Mutating a nanobody against a YbjN domain-containing protein

The starting design is a nanobody that rests all three of its CDR loops against a largely helical face of a YbjN domain-containing protein from Actinomycetes.

Target sequence: MGEEISHREAVAEVLRAALDDSGIAWDQPSSDPWTFVAQLPGTRKLSTTCSLRVGEQTLSLNAFVVRRPDENFEEFYRWMLERNTRIYGLSYALDRLGDVYLVGRLPLSAVTPDEIDRLLGTVLENADEPFNQLLELGFASAIRREWEWRVKRGESTRNLEAFGRITGADE

Starting nanobody: EVKLVESGGGLVQPGGSLRLSCAASGSDSFLHTMGWYRQTPGKQRDLVADITIFGKTKYGDSVKGRFTISRDNTKNTVYLQMNSLKPEDTAVYYCYGQTASGEKYWGQGTQVTVSS

Structure prediction before any mutation:
């Protein structure tokens, strides 16, 4: 039979084709051809970087959500832990620096085009959709200082309009 | 929470065309999948077409080649172009949307009638 294509190789081809068919920009690090780094366009964030690695037994997904929060850690992490109960296939987690990711694994036998599409949609639903809410929870002081600085200098505050509850612009 | 607002239904002759639109609104209205189901009296709702936020489409067998679904993610709006309409396409067409976690939302429905 020559060398039969491995299950791992077949899954990698399914992933590649799914990304291409969806028009998602992706690249592979030269040091690890089993990793696909995808840039998911969002509406709140410019993009969400999503790393998918085809392992020997699992497909692993890691998507950057937001850097370590500045403040309000208990409420910030509680929000994430409570939301974890409703997220399909992924969970919020912290890396060693405290940066927030969505992470998950699925067995290679579960990797289908529909499952990939669903998992990538889950990333947007939980990294992009709630982005402003996460900023309000963990970065309120930084947002307020940026607003005050821009007002003081007479600069545009247009990119802060979503945060009127914090800045006081809605009053 | 999420509201789906349909437009574009009506009466058309066999062989004619209609274009349905459905816009999603409400706070934090992210929908992984949007599309249409249709229902005739006494039957279950059948999938007409849907499209994911990434552009992956599914069509019901009876509409393939005649209907085209498309989506504008910046407007949270999905469109259904219905060509070569037949009397059997007469139904109430419901917009639907679904989150990645499986939560579903339905529009109020719009009547499409194909009759000579």
């Amino acid at each position: 039979m020559g060398e039969e294509i491995s299950h791992r190789e077949a899954v990698a081809e399914v992933l590649r084709a799914a990304l291409d068919d969806s028009g998602i920009a992706w690249d592979q690090p030269s040091s690890d051809p089993w990793t696909f780094v995808a840039q998911l366009p969002g509406t709140r964030k410019l993009s969400t970087t999503c790393s998918l690695r085809v392992g020997e037994q699992t497909l692993s997904l890691n998507a950057f959500v937001v850097r370590r929060p500045d403040e309000n850690f208990e409420e910030f992490y509680r929000w994430m832990l409570e939301r974890n109960t409703r997220i399909y296939g992924l969970s919020y987690a912290l890396d060693r620096l405290g940066d927030v990711y969505l992470v998950g694994r699925l067995p290679l036998s579960a990797v289908t085009p529909d499952e990939i599409d669903r998992l990538l949609g889950t990333v947007l639903e939980n990294a992009d959709e709630p982005f402003n809410q996460l900023l309000e929870l963990g970065f309120a002081s930084a947002i307020r200082r940026e607003w005050e600085w821009r007002v003081k200098r007479g600069e545009s505050t247009r990119n802060l309009e979503a945060f009127g509850r914090i800045t006081g612009a809605d009053e | 929470e999420v509201k789906l607002v349909e437009s574009g239904g009506g009466l058309v002759q066999p062989g004619g065309s209609l274009r349905l639109s459905c816009a999603a609104s409400g706070s934090d209205s992210f929908l992984h999948t949007m599309g249409w189901y249709r229902q005739t009296p006494g039957k279950q709702r059948d999938l007409v077409a849907d499209i994911t936020i990434f552009g992956k489409t599914k069509y019901g067998d009876s509409v393939k080649g005649r209907f085209t679904i498309s989506r504008d993610n910046t407007k949270n709006t999905v469109y259904l172009q219905m060509n070569s309409l037949k009397p059997e396409d007469t139904a109430v067409y419901y917009c639907y949307g679904q989150t990645a976690s499986g939560e579903k939302y339905w529009g109020q429905g719009t009547q499409v009638t194909v009759s000579s």

Every structure here is a prediction, and every outcome is computed rather than measured. Residues are numbered sequentially along each chain, not by an antibody scheme.

In CDR2, the nanobody's Phe54 lies on a nonpolar patch formed by target Ile24, Leu120, Gly121 and Leu124. Acidic residues border this patch. Binder His32 and Thr52 hydrogen-bond to target Asp117, while binder Lys56 and Lys58 form salt bridges with Asp114. In CDR1, Phe30 leans on target Leu124, Glu125 and Glu129, and in CDR3 the backbone of Ala100 bonds to Glu125. Each variant is compared with its parent, the best design so far.

Mutating Phe30 to Leu in CDR1 leaves predicted affinity about unchanged. Leucine keeps the packing against target Leu124 and Glu129 but no longer reaches Glu125, which gains a backbone hydrogen bond with binder His32. The aromatic ring seems dispensable here, and the starting design remains the parent.

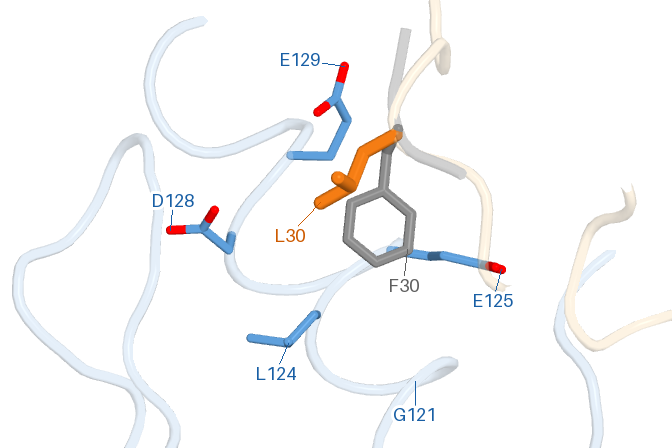
Phe30 to Leu, with the old side chain gray, the new one orange and target residues, including Leu124, Glu125 and Glu129, blue. The close-ups each come from a single predicted structure, whose polar contacts are dashed; a bond that most other predictions lack is treated as absent in the text.

A variant combining Phe30 to Ile with Thr99 to Tyr in CDR3 outperforms the parent in silico. Ile30 makes a backbone hydrogen bond to target Glu129, and Tyr99 rests against target Glu125, which threonine only grazed. Binder Asp28 also gains a salt bridge to target Arg83. Either mutation could be responsible, and both are carried forward.

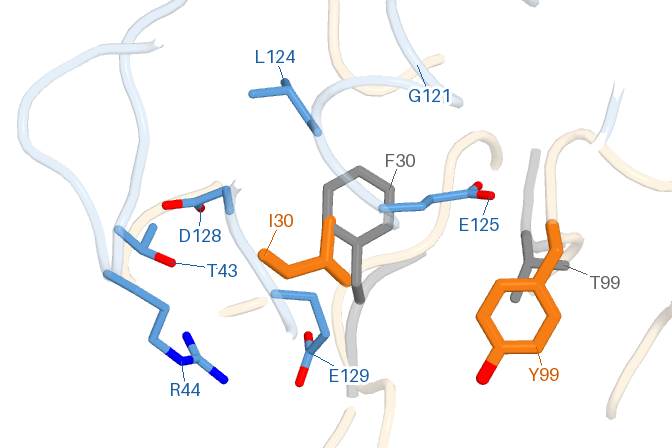
Phe30 to Ile and Thr99 to Tyr, with target Leu124, Glu125 and Glu129.

With Lys56 to Met in CDR2, predicted affinity increases sharply. The lysine's salt bridge to target Asp114 gives way to methionine packing across Pro113, Asp114 and Asp117, while binder Lys58 pairs with Asp114. Binder Ala100 adds a backbone hydrogen bond to target Arg118 and a contact with Gly121, although CDR1 loses some polar contacts. A flexible, neutral side chain may suit this spot because it costs less to remove from water than a charged one. This variant becomes the parent.

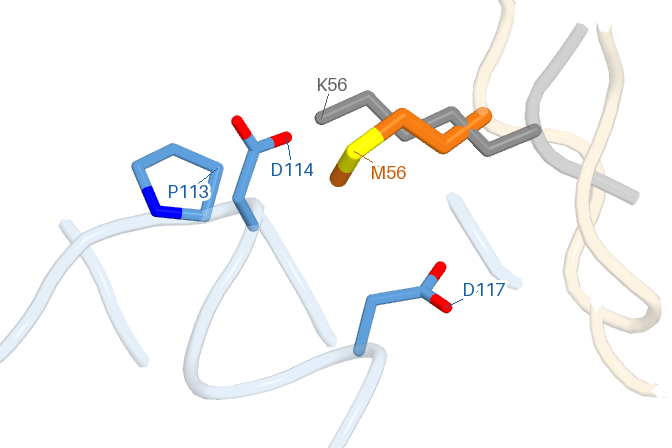
Lys56 to Met beside target Pro113, Asp114 and Asp117.

Phe54 to Arg in CDR2, together with Ser101 to Trp in CDR3, brings a large predicted loss. In the parent, Phe54 covers the nonpolar patch and also touches target Ser22 and Asp117, while Ser101 makes a backbone hydrogen bond to target Glu125. The variant cannot be placed reliably, so its contacts are unknown. A charge on the patch and extra bulk in CDR3 are both plausible causes.

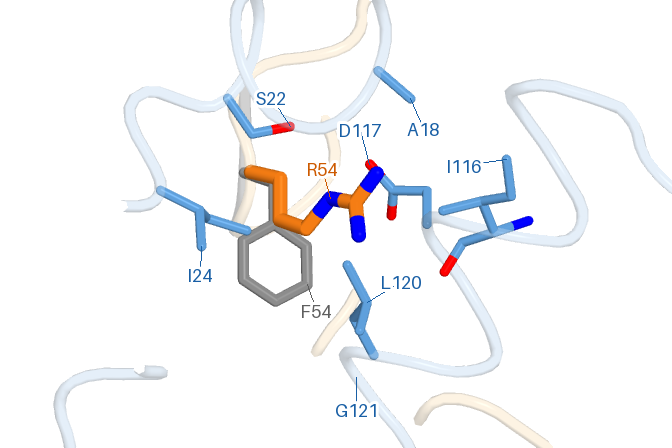
Phe54 to Arg, laid onto the parent's pose, with target Ser22, Ile24 and Leu120.

Pairing Phe54 to Lys with the same Ser101 to Trp is also far inferior by the score. Again no dependable binding position emerges. Lysine, like arginine, would bring a charge among the target's nonpolar side chains, but the shared tryptophan prevents assigning the loss to position 54.

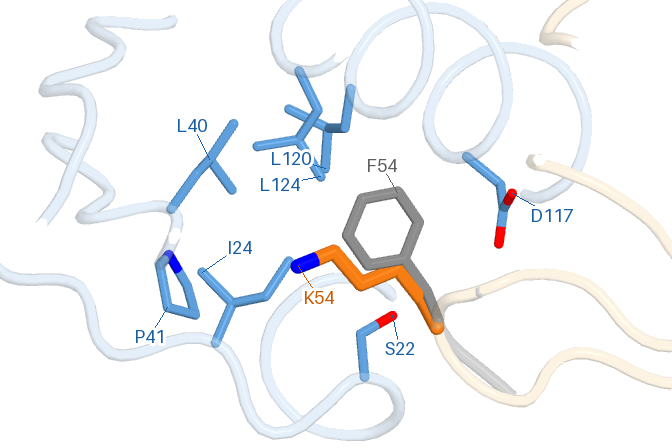
Phe54 to Lys, overlaid on the parent's pose, with target Ile24, Leu120 and Leu124.

Tyr99 to His in CDR3 is predicted to impair binding severely. Histidine still lies against target Glu125 and even adds a hydrogen bond to it. Elsewhere, however, binder Lys58 loses its salt bridge to Asp114, and binder Ala100 loses its hold on Arg118 and Gly121. The new bond may come with a shift that costs more across the interface.

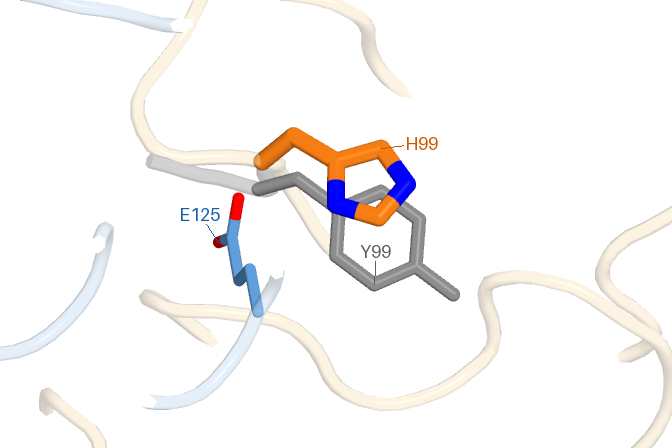
Tyr99 to His next to target Glu125.

Changing Ser101 to Asp in CDR3 makes predicted affinity decrease steeply. Aspartate touches target Tyr88, but the backbone hydrogen bond to Glu125 is gone, and a negative charge now sits near that glutamate. Binder Ala100 also slips off target Thr122. Repulsion between the two carboxylates is a likely explanation.

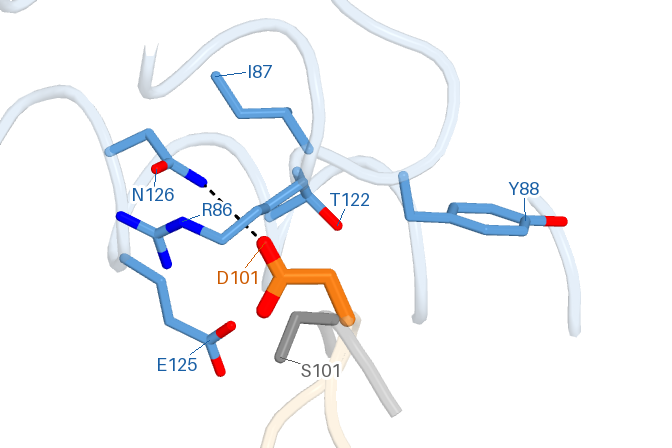
Ser101 to Asp, with target Tyr88, Thr122 and Glu125.

The CDR2 pair Thr52 to Val and Phe54 to Leu underperforms heavily in silico. The modelled complex is too uncertain to show contacts. Valine resembles threonine in shape but lacks the hydroxyl for bonding to target Asp117, and leucine offers the nonpolar patch less surface than a phenyl ring. Either change could matter.

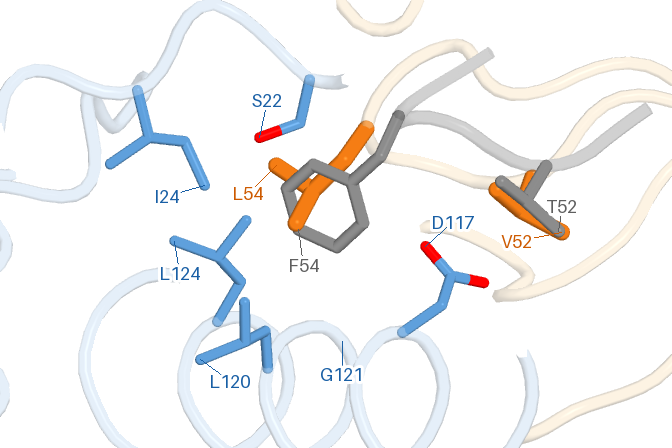
Thr52 to Val and Phe54 to Leu, with target Ile24, Asp117 and Leu120.

When Phe54 to Leu is instead combined with Tyr99 to Thr, the result is again a large predicted loss. Binder Thr52 is intact this time, yet the nanobody still finds no convincing placement. The mutation common to both variants suggests that hydrophobicity alone may be insufficient at position 54.

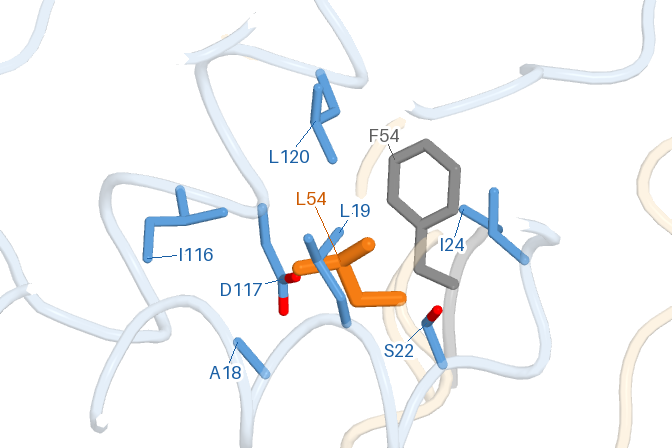
Phe54 to Leu near target Ser22, Ile24 and Leu120.

Gly102 to Gln in CDR3 is inferior to the parent by the score. Glycine only brushes target Arg118, and glutamine finds no lasting partner, while binder Ala100 loses its backbone bond to Arg118. Glycine may permit a loop shape that a residue with a side chain adopts less easily.

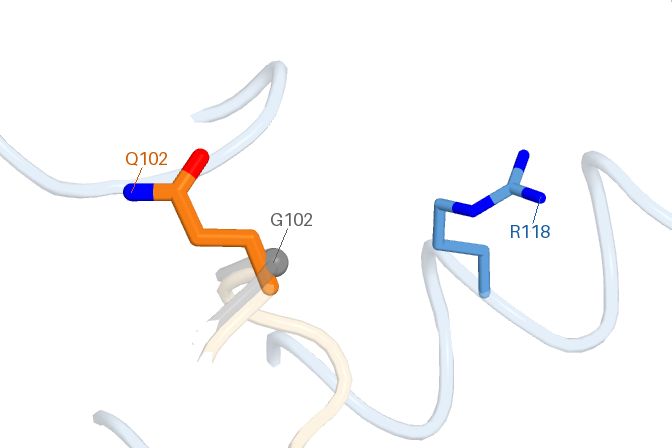
Gly102 to Gln, with target Arg118.

Predicted affinity decreases greatly with Asp28 to Gln in CDR1 plus Phe54 to His. The variant has no trustworthy pose. In the parent, Asp28 makes only glancing contact with target Arg44, so suspicion falls more on position 54, where histidine keeps a ring but is smaller and more polar.

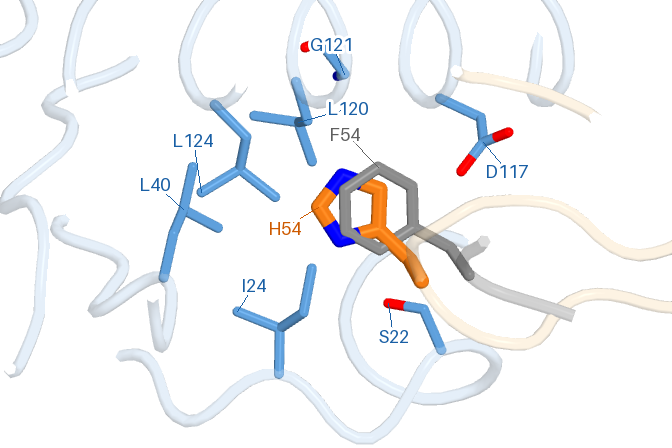
Phe54 to His among target Ile24, Leu120, Gly121 and Leu124.

Combining His32 to Tyr in CDR1 with Met56 to Lys in CDR2 is predicted to impair binding. Tyr32 keeps a hydrogen bond to target Asp117, trades the bond to its backbone for one to that of Arg118, and adds packing on Arg118 and Gly121. Lys56 touches the same residues as methionine and restores its salt bridge to Asp114. Meanwhile binder Ala100 leaves Gly121, and binder Ser101 loses its bond to Glu125. Tyrosine may crowd CDR3, though undoing the earlier methionine gain could itself explain the loss.

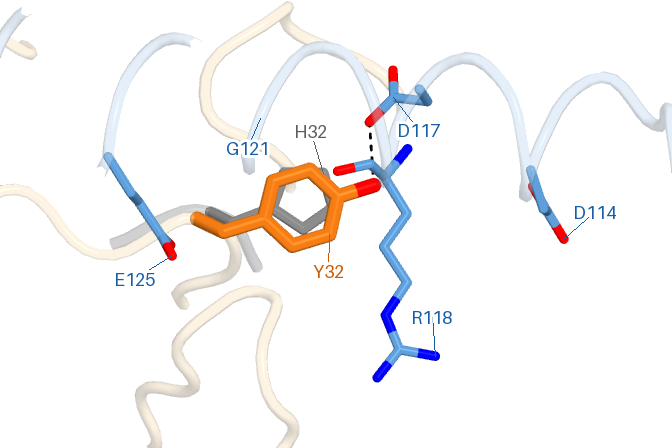
His32 to Tyr, with target Asp117, Arg118 and Gly121.

A variant carrying Phe54 to Lys and, in CDR3, Ala100 to Trp underperforms by a wide margin in silico. Its position on the target is unresolved. The parent's alanine fits closely against target Gly121 and Thr122, with backbone bonds to Arg118 and Glu125, so tryptophan may lack room. Its effect cannot be separated from that of the lysine.

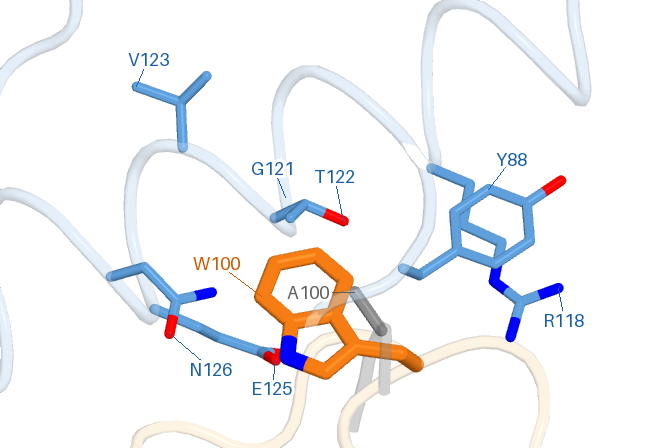
Ala100 to Trp, laid onto the parent's pose, with target Arg118, Gly121, Thr122 and Glu125.

Phe54 to Tyr with Ser101 to Arg is far inferior by the score. There are no reliable new contacts to explain why. Tyrosine preserves the ring but may press a hydroxyl into nonpolar surroundings, and arginine may fit CDR3 poorly despite a charge that complements target Glu125.

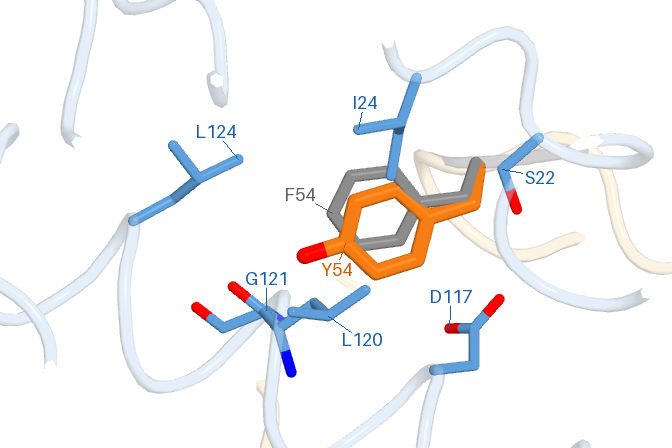
Phe54 to Tyr, superimposed on the parent's pose, with target Ile24, Leu120 and Leu124.

Ser29 to Lys in CDR1 with Tyr99 to Thr in CDR3 is predicted to improve binding. Both positions actually lose contact: Lys29 gives up serine's hydrogen bond and packing with target Glu129, and Thr99 scarcely reaches Glu125. However, binder Asp28 gains a salt bridge to target Arg44, and binder Ile30 gains packing on Leu124 and a backbone bond to Glu129. CDR1 may settle better, perhaps helped by a positive charge near an acidic surface, but neither mutation is tested alone. This variant becomes the parent.

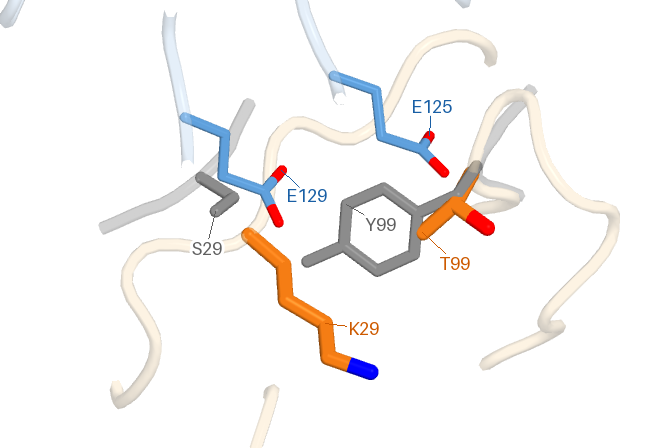
Ser29 to Lys and Tyr99 to Thr, with target Glu125 and Glu129.

On this parent, Ile30 to Leu plus Phe54 to Leu produces a large predicted loss. Both original residues touch target Leu124, and the variant cannot be positioned with confidence. Leucine at position 30 was tolerated in the starting design, which makes the loss of Phe54 the likelier cause.

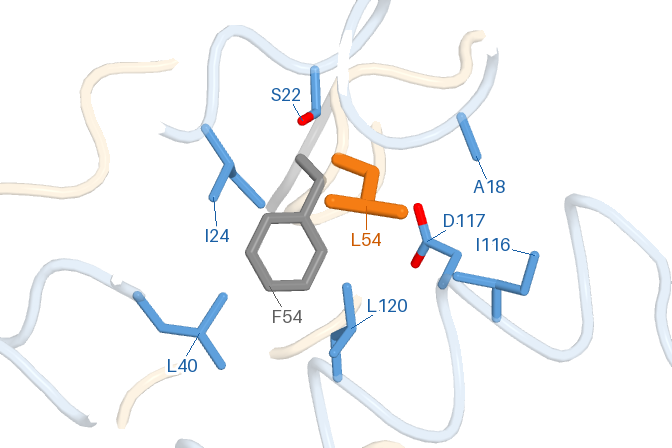
Phe54 to Leu, with target Ile24, Asp117 and Leu120.

The best design overall therefore carries Ser29 to Lys, Phe30 to Ile and Lys56 to Met, with position 99 back at threonine. It is far superior to the start by the score, and its interface is predicted with confidence.

Final nanobody: EVKLVESGGGLVQPGGSLRLSCAASGSDKILHTMGWYRQTPGKQRDLVADITIFGMTKYGDSVKGRFTISRDNTKNTVYLQMNSLKPEDTAVYYCYGQTASGEKYWGQGTQVTVSS

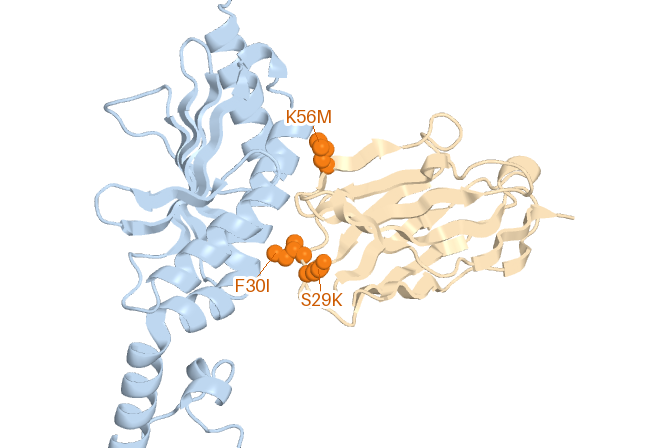
The final complex, with the target pale blue, the nanobody pale orange and side chains that differ from the start as orange spheres.

For this target, the predictions favor a binder with phenylalanine at position 54, covering target Ile24, Leu120, Gly121 and Leu124. Every variant replacing it fares much worse, although each also carries a second mutation. Around that patch, the best design keeps His32 and Thr52 as hydrogen-bond partners for target Asp117, and Lys58 as a positive partner for Asp114. Neutral methionine at binder position 56 gives the clearest predicted gain from a single mutation.

In CDR1, the favored combination is Lys29 with a nonpolar Ile30 against target Leu124, alongside Asp28 paired with target Arg44. In CDR3, the predictions favor small residues: Ala100, Ser101 and Gly102 appear to let the backbone reach target Arg118 and Glu125. They argue against a negative charge near Glu125, histidine at binder position 99, added bulk at positions 100 to 102, and local contacts gained at the expense of those backbone bonds.